Mutating a minibinder against a phosphoribosyltransferase domain-containing protein

The target is a phosphoribosyltransferase domain-containing protein from Bacillota, or possibly one domain of it: MKGLVAEMAKRAVRLVSGENIACVCCGAELFSDKYFCERCLDSLPFNAGYICDKCGRAIADDYPVCPECKAHMPDFTTARSAFVYSGEIVRLIKEFKTGEKYLADAFADRMFPILLSQFRGVDMLAFVPMTQSAEKARGYNQAELLANVLSQRCGIPLERELLVKTRETAEQKDLSAAERAKNLQGSIRVHERAVCRGKNIVLIDDVMTTGATASVAAKAILRAGALRVYVLTVASVPERSQNI

The starting design is a helical minibinder of 71 residues: MRERVRRLLEEVGELSPEEREAFAGLPERARRYVERGEFEDDPAELRETVRYLELMLELIKAERRRRRRRR

Predicted complex (target, then binder):
Amino acid sequence: MKGLVAEMAKRAVRLVSGENIACVCCGAELFSDKYFCERCLDSLPFNAGYICDKCGRAIADDYPVCPECKAHMPDFTTARSAFVYSGEIVRLIKEFKTGEKYLADAFADRMFPILLSQFRGVDMLAFVPMTQSAEKARGYNQAELLANVLSQRCGIPLERELLVKTRETAEQKDLSAAERAKNLQGSIRVHERAVCRGKNIVLIDDVMTTGATASVAAKAILRAGALRVYVLTVASVPERSQNI
Amino acid sequence: MRERVRRLLEEVGELSPEEREAFAGLPERARRYVERGEFEDDPAELRETVRYLELMLELIKAERRRRRRRR
């Protein structure tokens, strides 16, 4: 009972003050960081260990490129993530997906230094599209919210209509493996009026698992004449050779 | 604050040309503060610029360590 009232009061203060006064993770008072208290900063799963140079996912040892990327090299140039998809980040991303839109600012705060320091010559931002039905059910696209905050902070233009996700039927009976791969590659297209030729583009998303969706999107953009396609996410699932 | 920003700009200037490209326009904004006092009536934007410069320097140092380990 008391915890609910305190949480509601913290949300009300955020709405009226315009500055964040409580940790978005645990609600503790903030002193040095704009969004996270020191305790949460010490425990949040920042993606600061060994990472794959290609996909940016956390890996168990210091290899340049993880086994999954060696086996099936993604089409994007490089991907990076601010966090490992674990611990409290999983909960925060779920809250972000269920209506806590203010989390876009907190996530973007940690994505912004990566955007500026880890990618070269960025000309525009874009975001991974979701299907119309998924966006209607949720009311917004998380990747778009993140991309918008990043674009506003850095002044890099956001191309909101670069990519369109087509609906694919689930009926794929009698399709060969090559036909299924082609259908997957056709699920995301560059909008006919979009201009990306010769551009370095960063795709924004909230979570990367295997990078397959990002790779499909990157391939479409590169085929349309873009020079490089980078990927930046809030979190990525660590690359592991276990569980089947 | 002005001296802290001057030191950060010196560190940025010691980076390779490729590393400096990553900073986009942030050093120029910080330079305008040091040289002309821009942002004196917007201390929140100055603090944000300084914090991002510091975080970006830390990320570049981490990337340098990864490159050395791969040799």
């Amino acid at each position: 009972m008391k915890g609910l009232v305190a949480e509601m009061a913290k949300r009300a203060v955020r709405l009226v003050s315009g500055e964040n006064i409580a940790c978005v993770c645990c609600g503790a008072e903030l002193f040095s960081d704009k969004y996270f208290c020191e305790r949460c900063l010490d425990s949040l799963p920042f993606n600061a260990g060994y990472i794959c140079d290609k996909c940016g996912r956390a890996i168990a040892d210091d290899y340049p490129v993880c086994p999954e990327c060696k086996a099936h090299m993604p089409d994007f140039t490089t991907a990076r993530s601010a966090f490992v998809y674990s611990g409290e980040i999983v909960r925060l991303i779920k809250e972000f997906k269920t209506g806590e839109k203010y989390l876009a600012d907190a996530f973007a705060d940690r994505m912004f230094p990566i955007l500026l320091s880890q990618f070269r010559g960025v000309d525009m931002l874009a975001f991974v599209p979701m299907t119309q039905s998924a966006e209607k059910a949720r009311g917004y696209n998380q990747a778009e919210l993140l991309a918008n905050v990043l674009s506003q902070r850095c002044g890099i233009p956001l191309e909101r209509e670069l990519l369109v996700k087509t609906r694919e039927t689930a009926e794929q009976k009698d399709l060969s493996a090559a036909e299924r791969a082609k259908n997957l590659q056709g699920s995301i297209r560059v909008h006919e009026r979009a201009v990306c030729r010769g551009k370095n583009i960063v795709l924004i998303d909230d979570v990367m698992t295997t990078g397959a969706t990002a790779s499909v999107a990157a391939k479409a953009i590169l085929r349309a004449g873009a020079l490089r396609v980078y990927v930046l996410t809030v979190a990525s699932v660590p690359e592991r050779s276990q569980n089947i | 604050m002005r001296e802290r920003v001057r030191r950060l700009l010196e560190e940025v200037g010691e980076l390779s040309p490729e590393e400096r490209e990553a900073f986009a326009g942030l050093p120029e904004r910080a330079r305008r503060y040091v040289e002309r006092g821009e942002f004196e009536d917007d201390p929140a934007e100055l603090r944000e610029t300084v914090r991002y410069l510091e975080l970006m320097l830390e990320l570049i140092k981490a990337e340098r360590r990864r490159r050395r380990r791969r040799r």

The target site has a helical part, where nonpolar Phe112, Pro113, Ile114 and Leu116 lie among Asp109, Arg110, Ser117 and Gln118. It also takes in loops carrying Asn47 through Ile51 and the acidic Asp53 and Asp62.

Every structure and outcome here is a computed prediction, with nothing measured in a laboratory. Each step mutates the incumbent, the best design so far. Mutated residues belong to the binder, on its fourth helix unless noted, and the residues they touch belong to the target.

Step 1. Q: The starting design has no reliable placement on the target, so its contacts are unknown. What comes of arginine in place of Leu26, on the third helix, and aspartate in place of Arg70? A: Computed binding goes down. The variant cannot be placed either, so no contacts explain the loss.

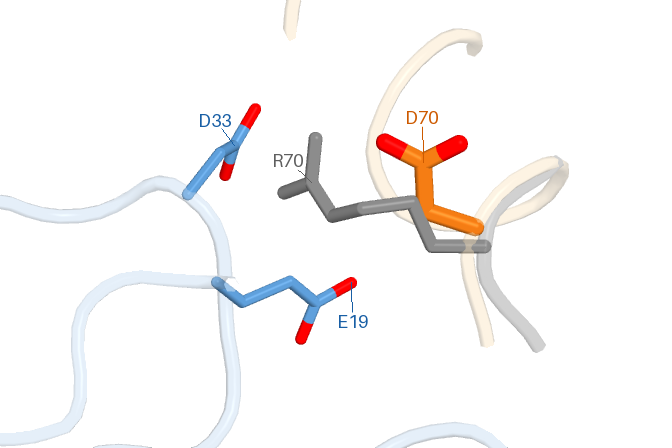
Aspartate in place of Arg70 is overlaid with target Glu19 and Asp33, with the old side chain gray, the new one orange and target residues blue. Dashes in these pictures mark polar contacts in a single prediction; the description keeps to bonds found in a majority of the models.

Step 2. Q: With contacts still unknown, what about valine in place of Leu59 and methionine in place of Ala62? A: The predicted gain is large, and this design becomes the incumbent. A defined pose appears, with Val59 against target Pro113 and Ile114, and Met62 against Ala48. Nonpolar contact with both helix and loop plausibly anchors the binder, though neither mutation can be credited alone.

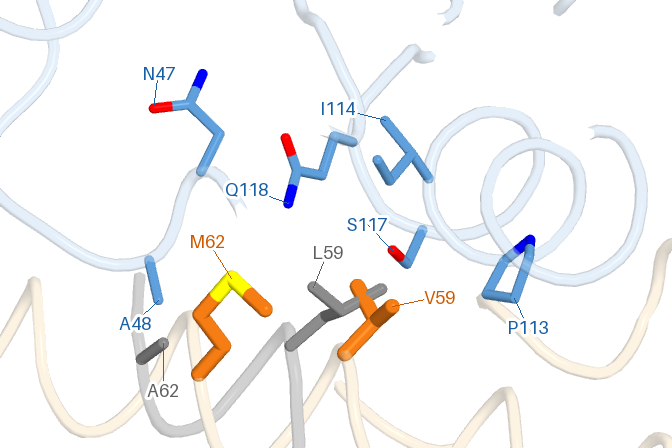
Valine at 59 and methionine at 62 appear with target Ala48, Pro113 and Ile114.

Step 3. Q: Val59 rests on target Pro113 and Ile114, while Glu63 grazes Gln118. How do tyrosine in place of Val59 and aspartate in place of Glu63 fare? A: Computed binding goes up, and both are kept. Tyr59 retains valine's partners and reaches Gln118, to which Asp63 now hydrogen bonds. The broader ring and shorter acid may together fit this edge of the site better.

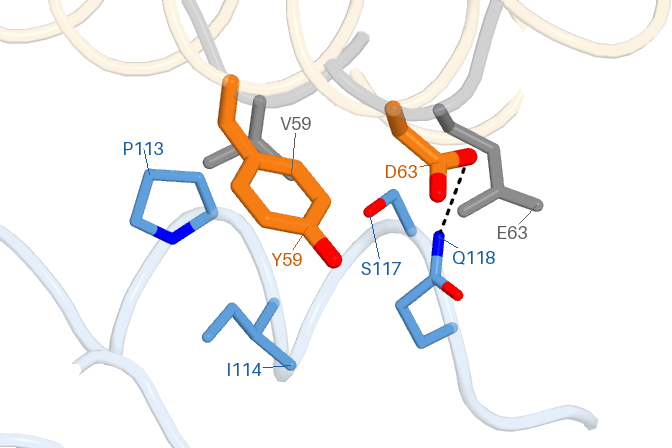
Tyrosine at 59 and aspartate at 63 appear with target Pro113, Ile114 and Gln118.

Step 4. Q: Leu55 lies against target Asp109, and Tyr59 covers Pro113, Ile114 and Gln118. What follows from glutamate in place of Leu55 and leucine in place of Tyr59? A: A predicted loss leaves the incumbent standing. Glu55 forms a salt bridge with Arg110, and Leu59 keeps tyrosine's partners. However, the pose shifts, bringing binder Glu48 near target Asp109 and binder Arg51 near target Arg110. These like charges may outweigh the new bridge.

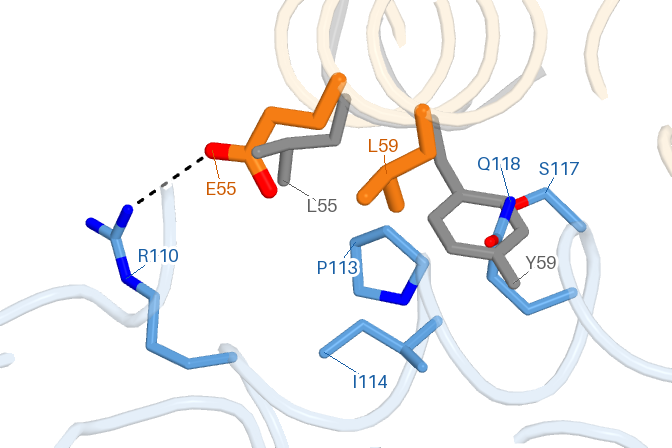
Glutamate at 55 and leucine at 59 are overlaid with target Arg110, Pro113 and Ile114.

Step 5. Q: Arg47 brushes target Asp33, Asp63 hydrogen bonds to Gln118, Arg69 bonds to the Ala48 backbone, and Arg70 bridges Asp53 and Asp62. What happens with lysine in place of both Arg47 and Arg70, phenylalanine in place of Asp63 and tyrosine in place of Arg69? A: Computed binding goes down sharply. The pose moves, Phe63 settles on Ala48, and Tyr69 and Lys70 make only glancing contact. Losing so many polar links at once is a likely cause.

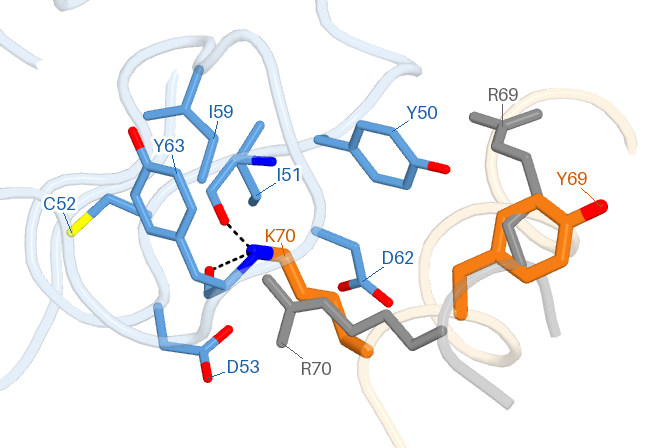
Tyrosine at 69 and lysine at 70 appear with target Tyr50, Asp53 and Asp62.

Step 6. Q: Glu58 pairs with target Arg110, and Arg69 bonds to the Ala48 backbone. What about glutamine in place of Glu58 and valine in place of Arg69? A: Computed binding holds about level, and the incumbent stays. Gln58 hydrogen bonds to Arg110, while Val69 leans on Tyr50. Either the new contacts compensate or the old ones contribute little.

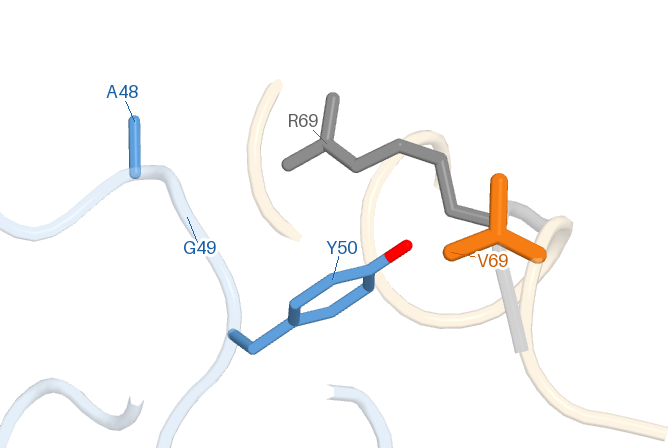
Valine at 69 appears with target Ala48, Gly49 and Tyr50.

Step 7. Q: Arg47 skims target Asp33, and Glu58 bridges Arg110. What do two charge reversals do, glutamate in place of Arg47 and arginine in place of Glu58? A: They bring a large predicted loss. The binder adopts a different pose, with Glu47 beside the similarly charged Glu38 and Arg58 bonded to the Ala48 backbone. Repulsion from Asp33 and Arg110 may disfavor the earlier arrangement.

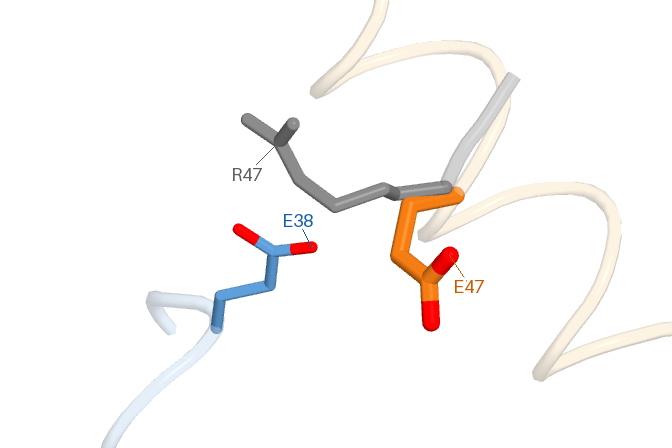
Glutamate at 47 is overlaid with target Glu38.

Step 8. Q: Ala22, on the second helix, touches target Leu116 and Ser117. Glu48 has no lasting partner, Met56 meets Pro113 and Leu116, and Met62 meets Ala48. What comes of isoleucine in place of both Ala22 and Met56, asparagine in place of Glu48 and phenylalanine in place of Met62? A: Computed binding goes far down. Ile22 gains Pro113, Ile56 loses it, and Phe62 stays on Ala48. Target Gln118 trades its bond to binder Asp63 for one to Tyr59, whose packing against it is lost. The stiffer side chains may seat the helix less well.

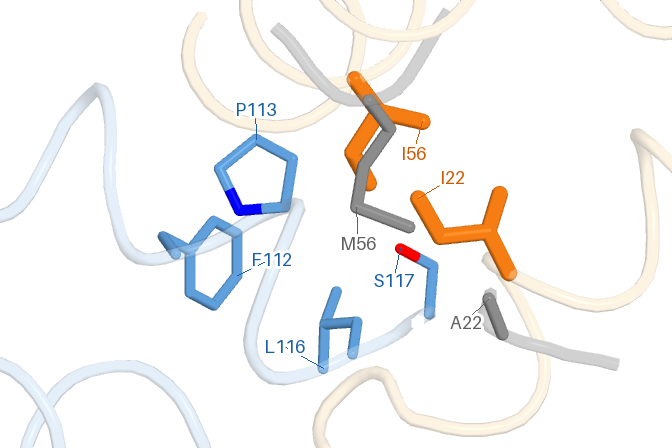
Isoleucines at 22 and 56 appear with target Pro113, Leu116 and Ser117.

Step 9. Q: Arg47 lightly touches target Asp33, and Glu58 pairs with Arg110. How do asparagine in place of Arg47 and arginine in place of Glu58 fare? A: The predicted loss is large. The pose shifts, and neither new residue finds a stable partner. Arginine at 58 is shared with step 7, suggesting repulsion from target Arg110, but both steps also remove binder Arg47.

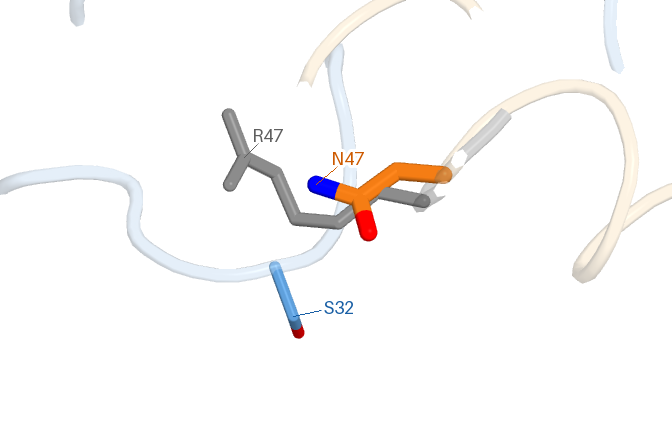
Asparagine at 47 is overlaid with target Ser32.

Step 10. Q: Arg69 bonds to the backbone of target Ala48, while Arg70 bonds to that of Ile51 and bridges Asp53 and Asp62. What about glutamine in place of Arg69 and tyrosine in place of Arg70? A: Computed binding is essentially unchanged, so neither is kept. Both rest on Tyr50, and Tyr70 preserves the Ile51 bond. This packing may make up for the missing salt bridges.

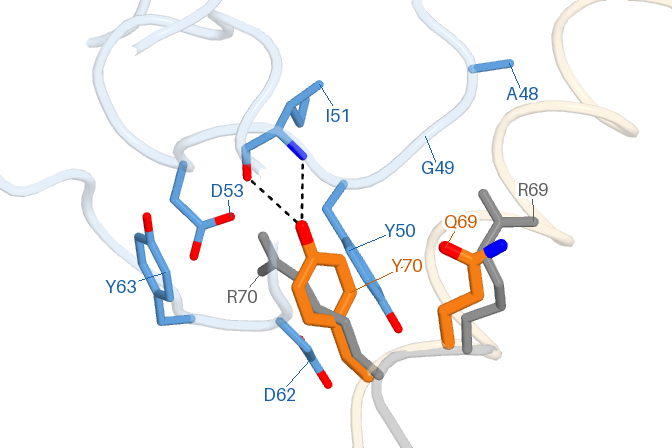
Glutamine at 69 and tyrosine at 70 appear with target Tyr50, Ile51, Asp53 and Asp62.

Step 11. Q: Arg20, on the second helix, has no regular partner. Tyr52 touches target Phe112, Met56 meets Pro113 and Leu116, and Glu58 bridges Arg110. What follows from glutamine in place of Arg20, methionine in place of Tyr52, leucine in place of Met56 and aspartate in place of Glu58? A: A predicted gain carries all four into the incumbent. Met52 reaches both Phe112 and Arg153, Leu56 keeps Pro113, and Gln20 and Asp58 make no lasting contact. Flexible methionine may suit this patch, though its effect is not isolated. The Arg110 bridge appears dispensable.

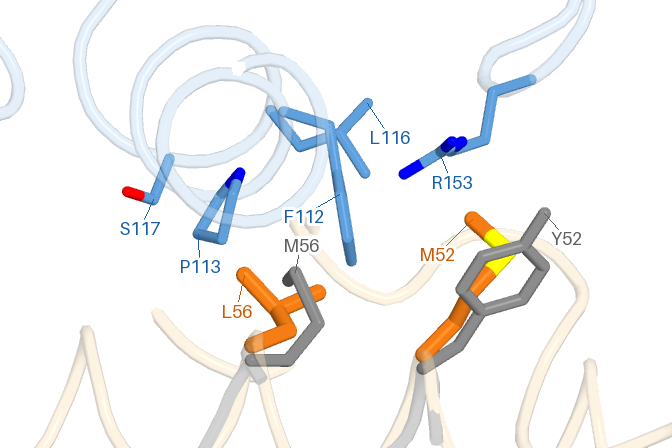
Methionine at 52 and leucine at 56 appear with target Phe112, Pro113 and Arg153.

Step 12. Q: Leu56 and Tyr59 share target Pro113, Met62 touches Ala48, and Arg66 bonds to the Asn47 backbone while lying along Gly49 and Ile51. What happens with tryptophan in place of Leu56, valine in place of both Tyr59 and Met62, and phenylalanine in place of Arg66? A: Computed binding goes down steeply. No dependable pose remains to explain it. Tryptophan may crowd the helix, the valines offer less reach, and phenylalanine cannot supply arginine's hydrogen bond.

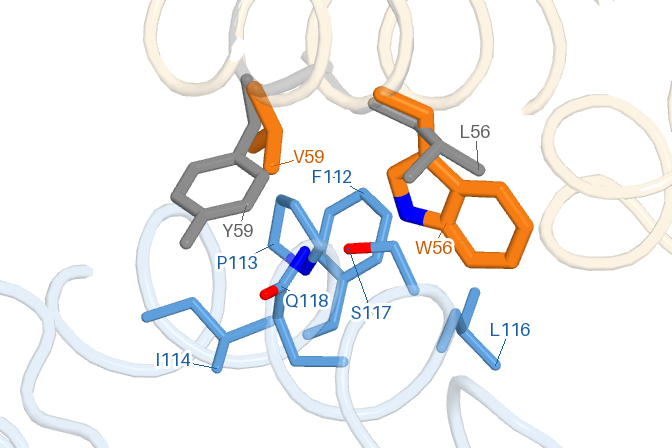
Tryptophan at 56 and valine at 59 are overlaid with target Pro113, Ile114 and Gln118.

Step 13. Q: Leu55 touches target Asp109 and Phe112, Leu56 meets Pro113, Arg69 bonds to Ala48, and Arg70 bridges Asp53 and Asp62. What about valine in place of Leu55, glutamate in place of Leu56, asparagine in place of Arg69 and alanine in place of Arg70? A: The result is a large predicted loss. Val55 and Glu56 keep those partners, but the pose shifts and the helix end exchanges its polar links for contact with Tyr50. A charge against nonpolar Pro113 probably adds to the cost.

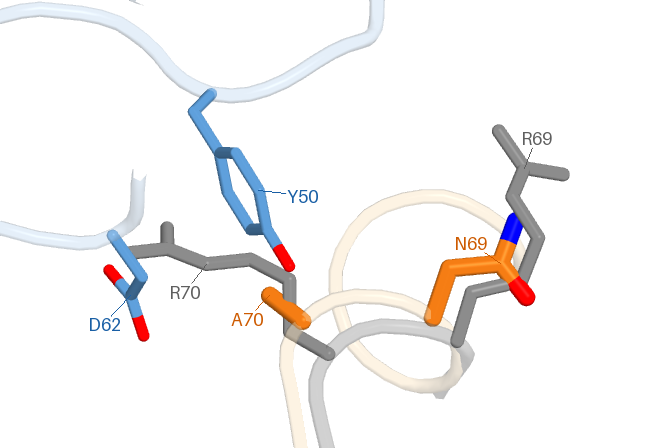
Asparagine at 69 and alanine at 70 are overlaid with target Tyr50 and Asp62.

Step 14. Q: Leu55 sits on target Asp109 and Phe112, and Arg66 bonds to the Asn47 backbone. How do arginine in place of Leu55 and lysine in place of Arg66 fare? A: Computed binding goes down. Arg55 bridges Asp33 and Asp109 but approaches positive Arg110. Lys66 only skims the loop, and binder Met62 leaves target Ala48. A looser hold on the loop may outweigh the added bridges.

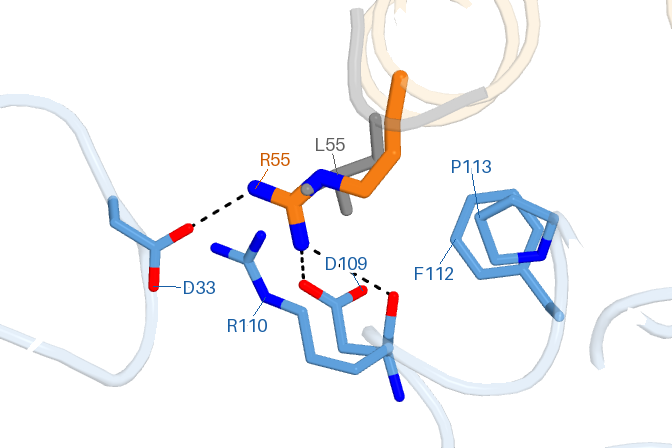
Arginine at 55 appears with target Asp33, Asp109, Arg110 and Phe112.

Step 15. Q: Ala22 touches target Ser117, and Arg66 engages Asn47, Gly49 and Ile51. What comes of tyrosine in place of Ala22 and histidine in place of Arg66? A: The pair gives a predicted loss. Tyr22 adds no partner, His66 bonds to the Ala48 backbone instead, and binder Tyr59 slips off target Gln118. Histidine may be too short to cover the loop as arginine does.

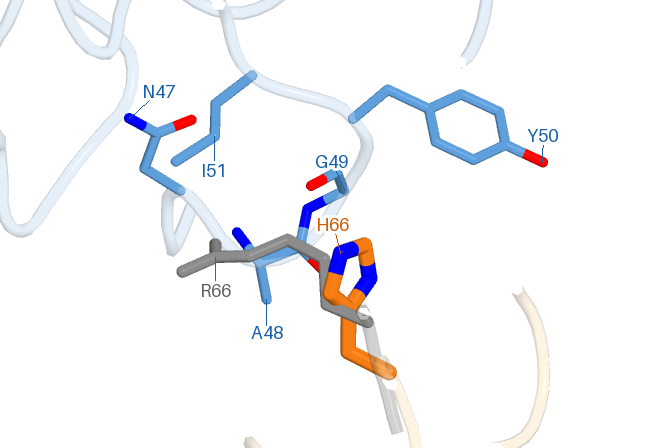
Histidine at 66 appears with target Asn47 through Ile51.

Step 16. Q: Glu48 grazes target Lys34 and Arg153, Leu55 meets Asp109 and Phe112, and Met62 and Arg69 share target Ala48. What follows from alanine in place of Glu48, asparagine in place of Leu55, lysine in place of Met62 and methionine in place of Arg69? A: Computed binding goes down by a wide margin. Asn55 bonds to Asp109 but leaves Phe112, Lys62 moves to Phe46, and Met69 rests on Tyr50. Binder Asp63 also loses its Gln118 bond. Making two nonpolar contacts polar is a plausible cause.

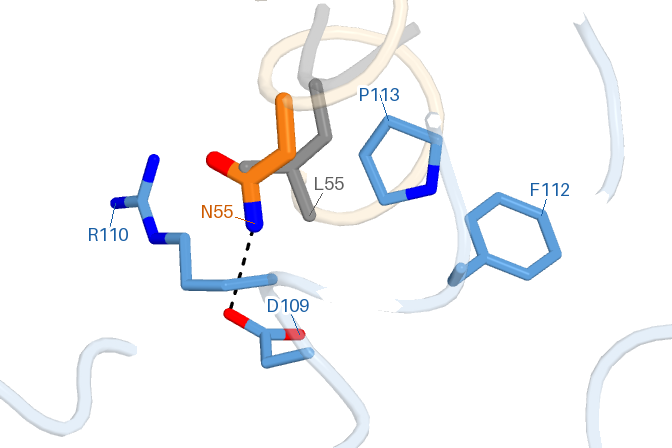
Asparagine at 55 appears with target Asp109, Arg110 and Phe112.

The best design is the incumbent from step 11, which builds on steps 2 and 3. It carries Gln20, Met52, Leu56, Asp58, Tyr59, Met62 and Asp63, with a confidently modelled interface and a large predicted gain over the start.

Its sequence is: MRERVRRLLEEVGELSPEEQEAFAGLPERARRYVERGEFEDDPAELRETVRMLELLLDYIKMDRRRRRRRR

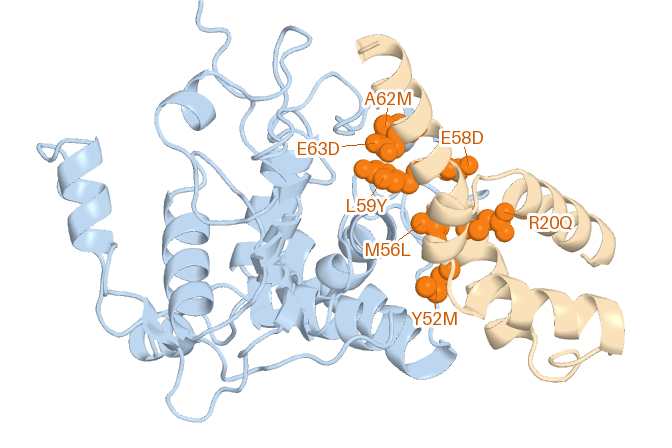
The final complex shows the target in pale blue and the binder in pale orange, with side chains that differ from the start as orange spheres.

What does this target want from a binder? The predictions favor one helix spanning the target's helical patch and its loops. Medium-sized nonpolar side chains at binder positions 52, 55 and 56 cover target Phe112 and Pro113, and tyrosine at 59 extends across Ile114 to Gln118, where aspartate at 63 adds a hydrogen bond. On the loop side, they favor methionine at 62 against target Ala48 and arginine at 66 along the backbone. The binder's arginines at 69 and 70 make polar links, but some replacements that pack on target Tyr50 do about as well.

The predictions disfavor designs with charged or polar residues at binder positions 55, 56 or 62, a replacement for Arg66, or arginine at 58 combined with the removal of Arg47. Extra salt bridges do not by themselves signal a predicted gain. Since every step changes several residues, these preferences are inferences from combinations of mutations.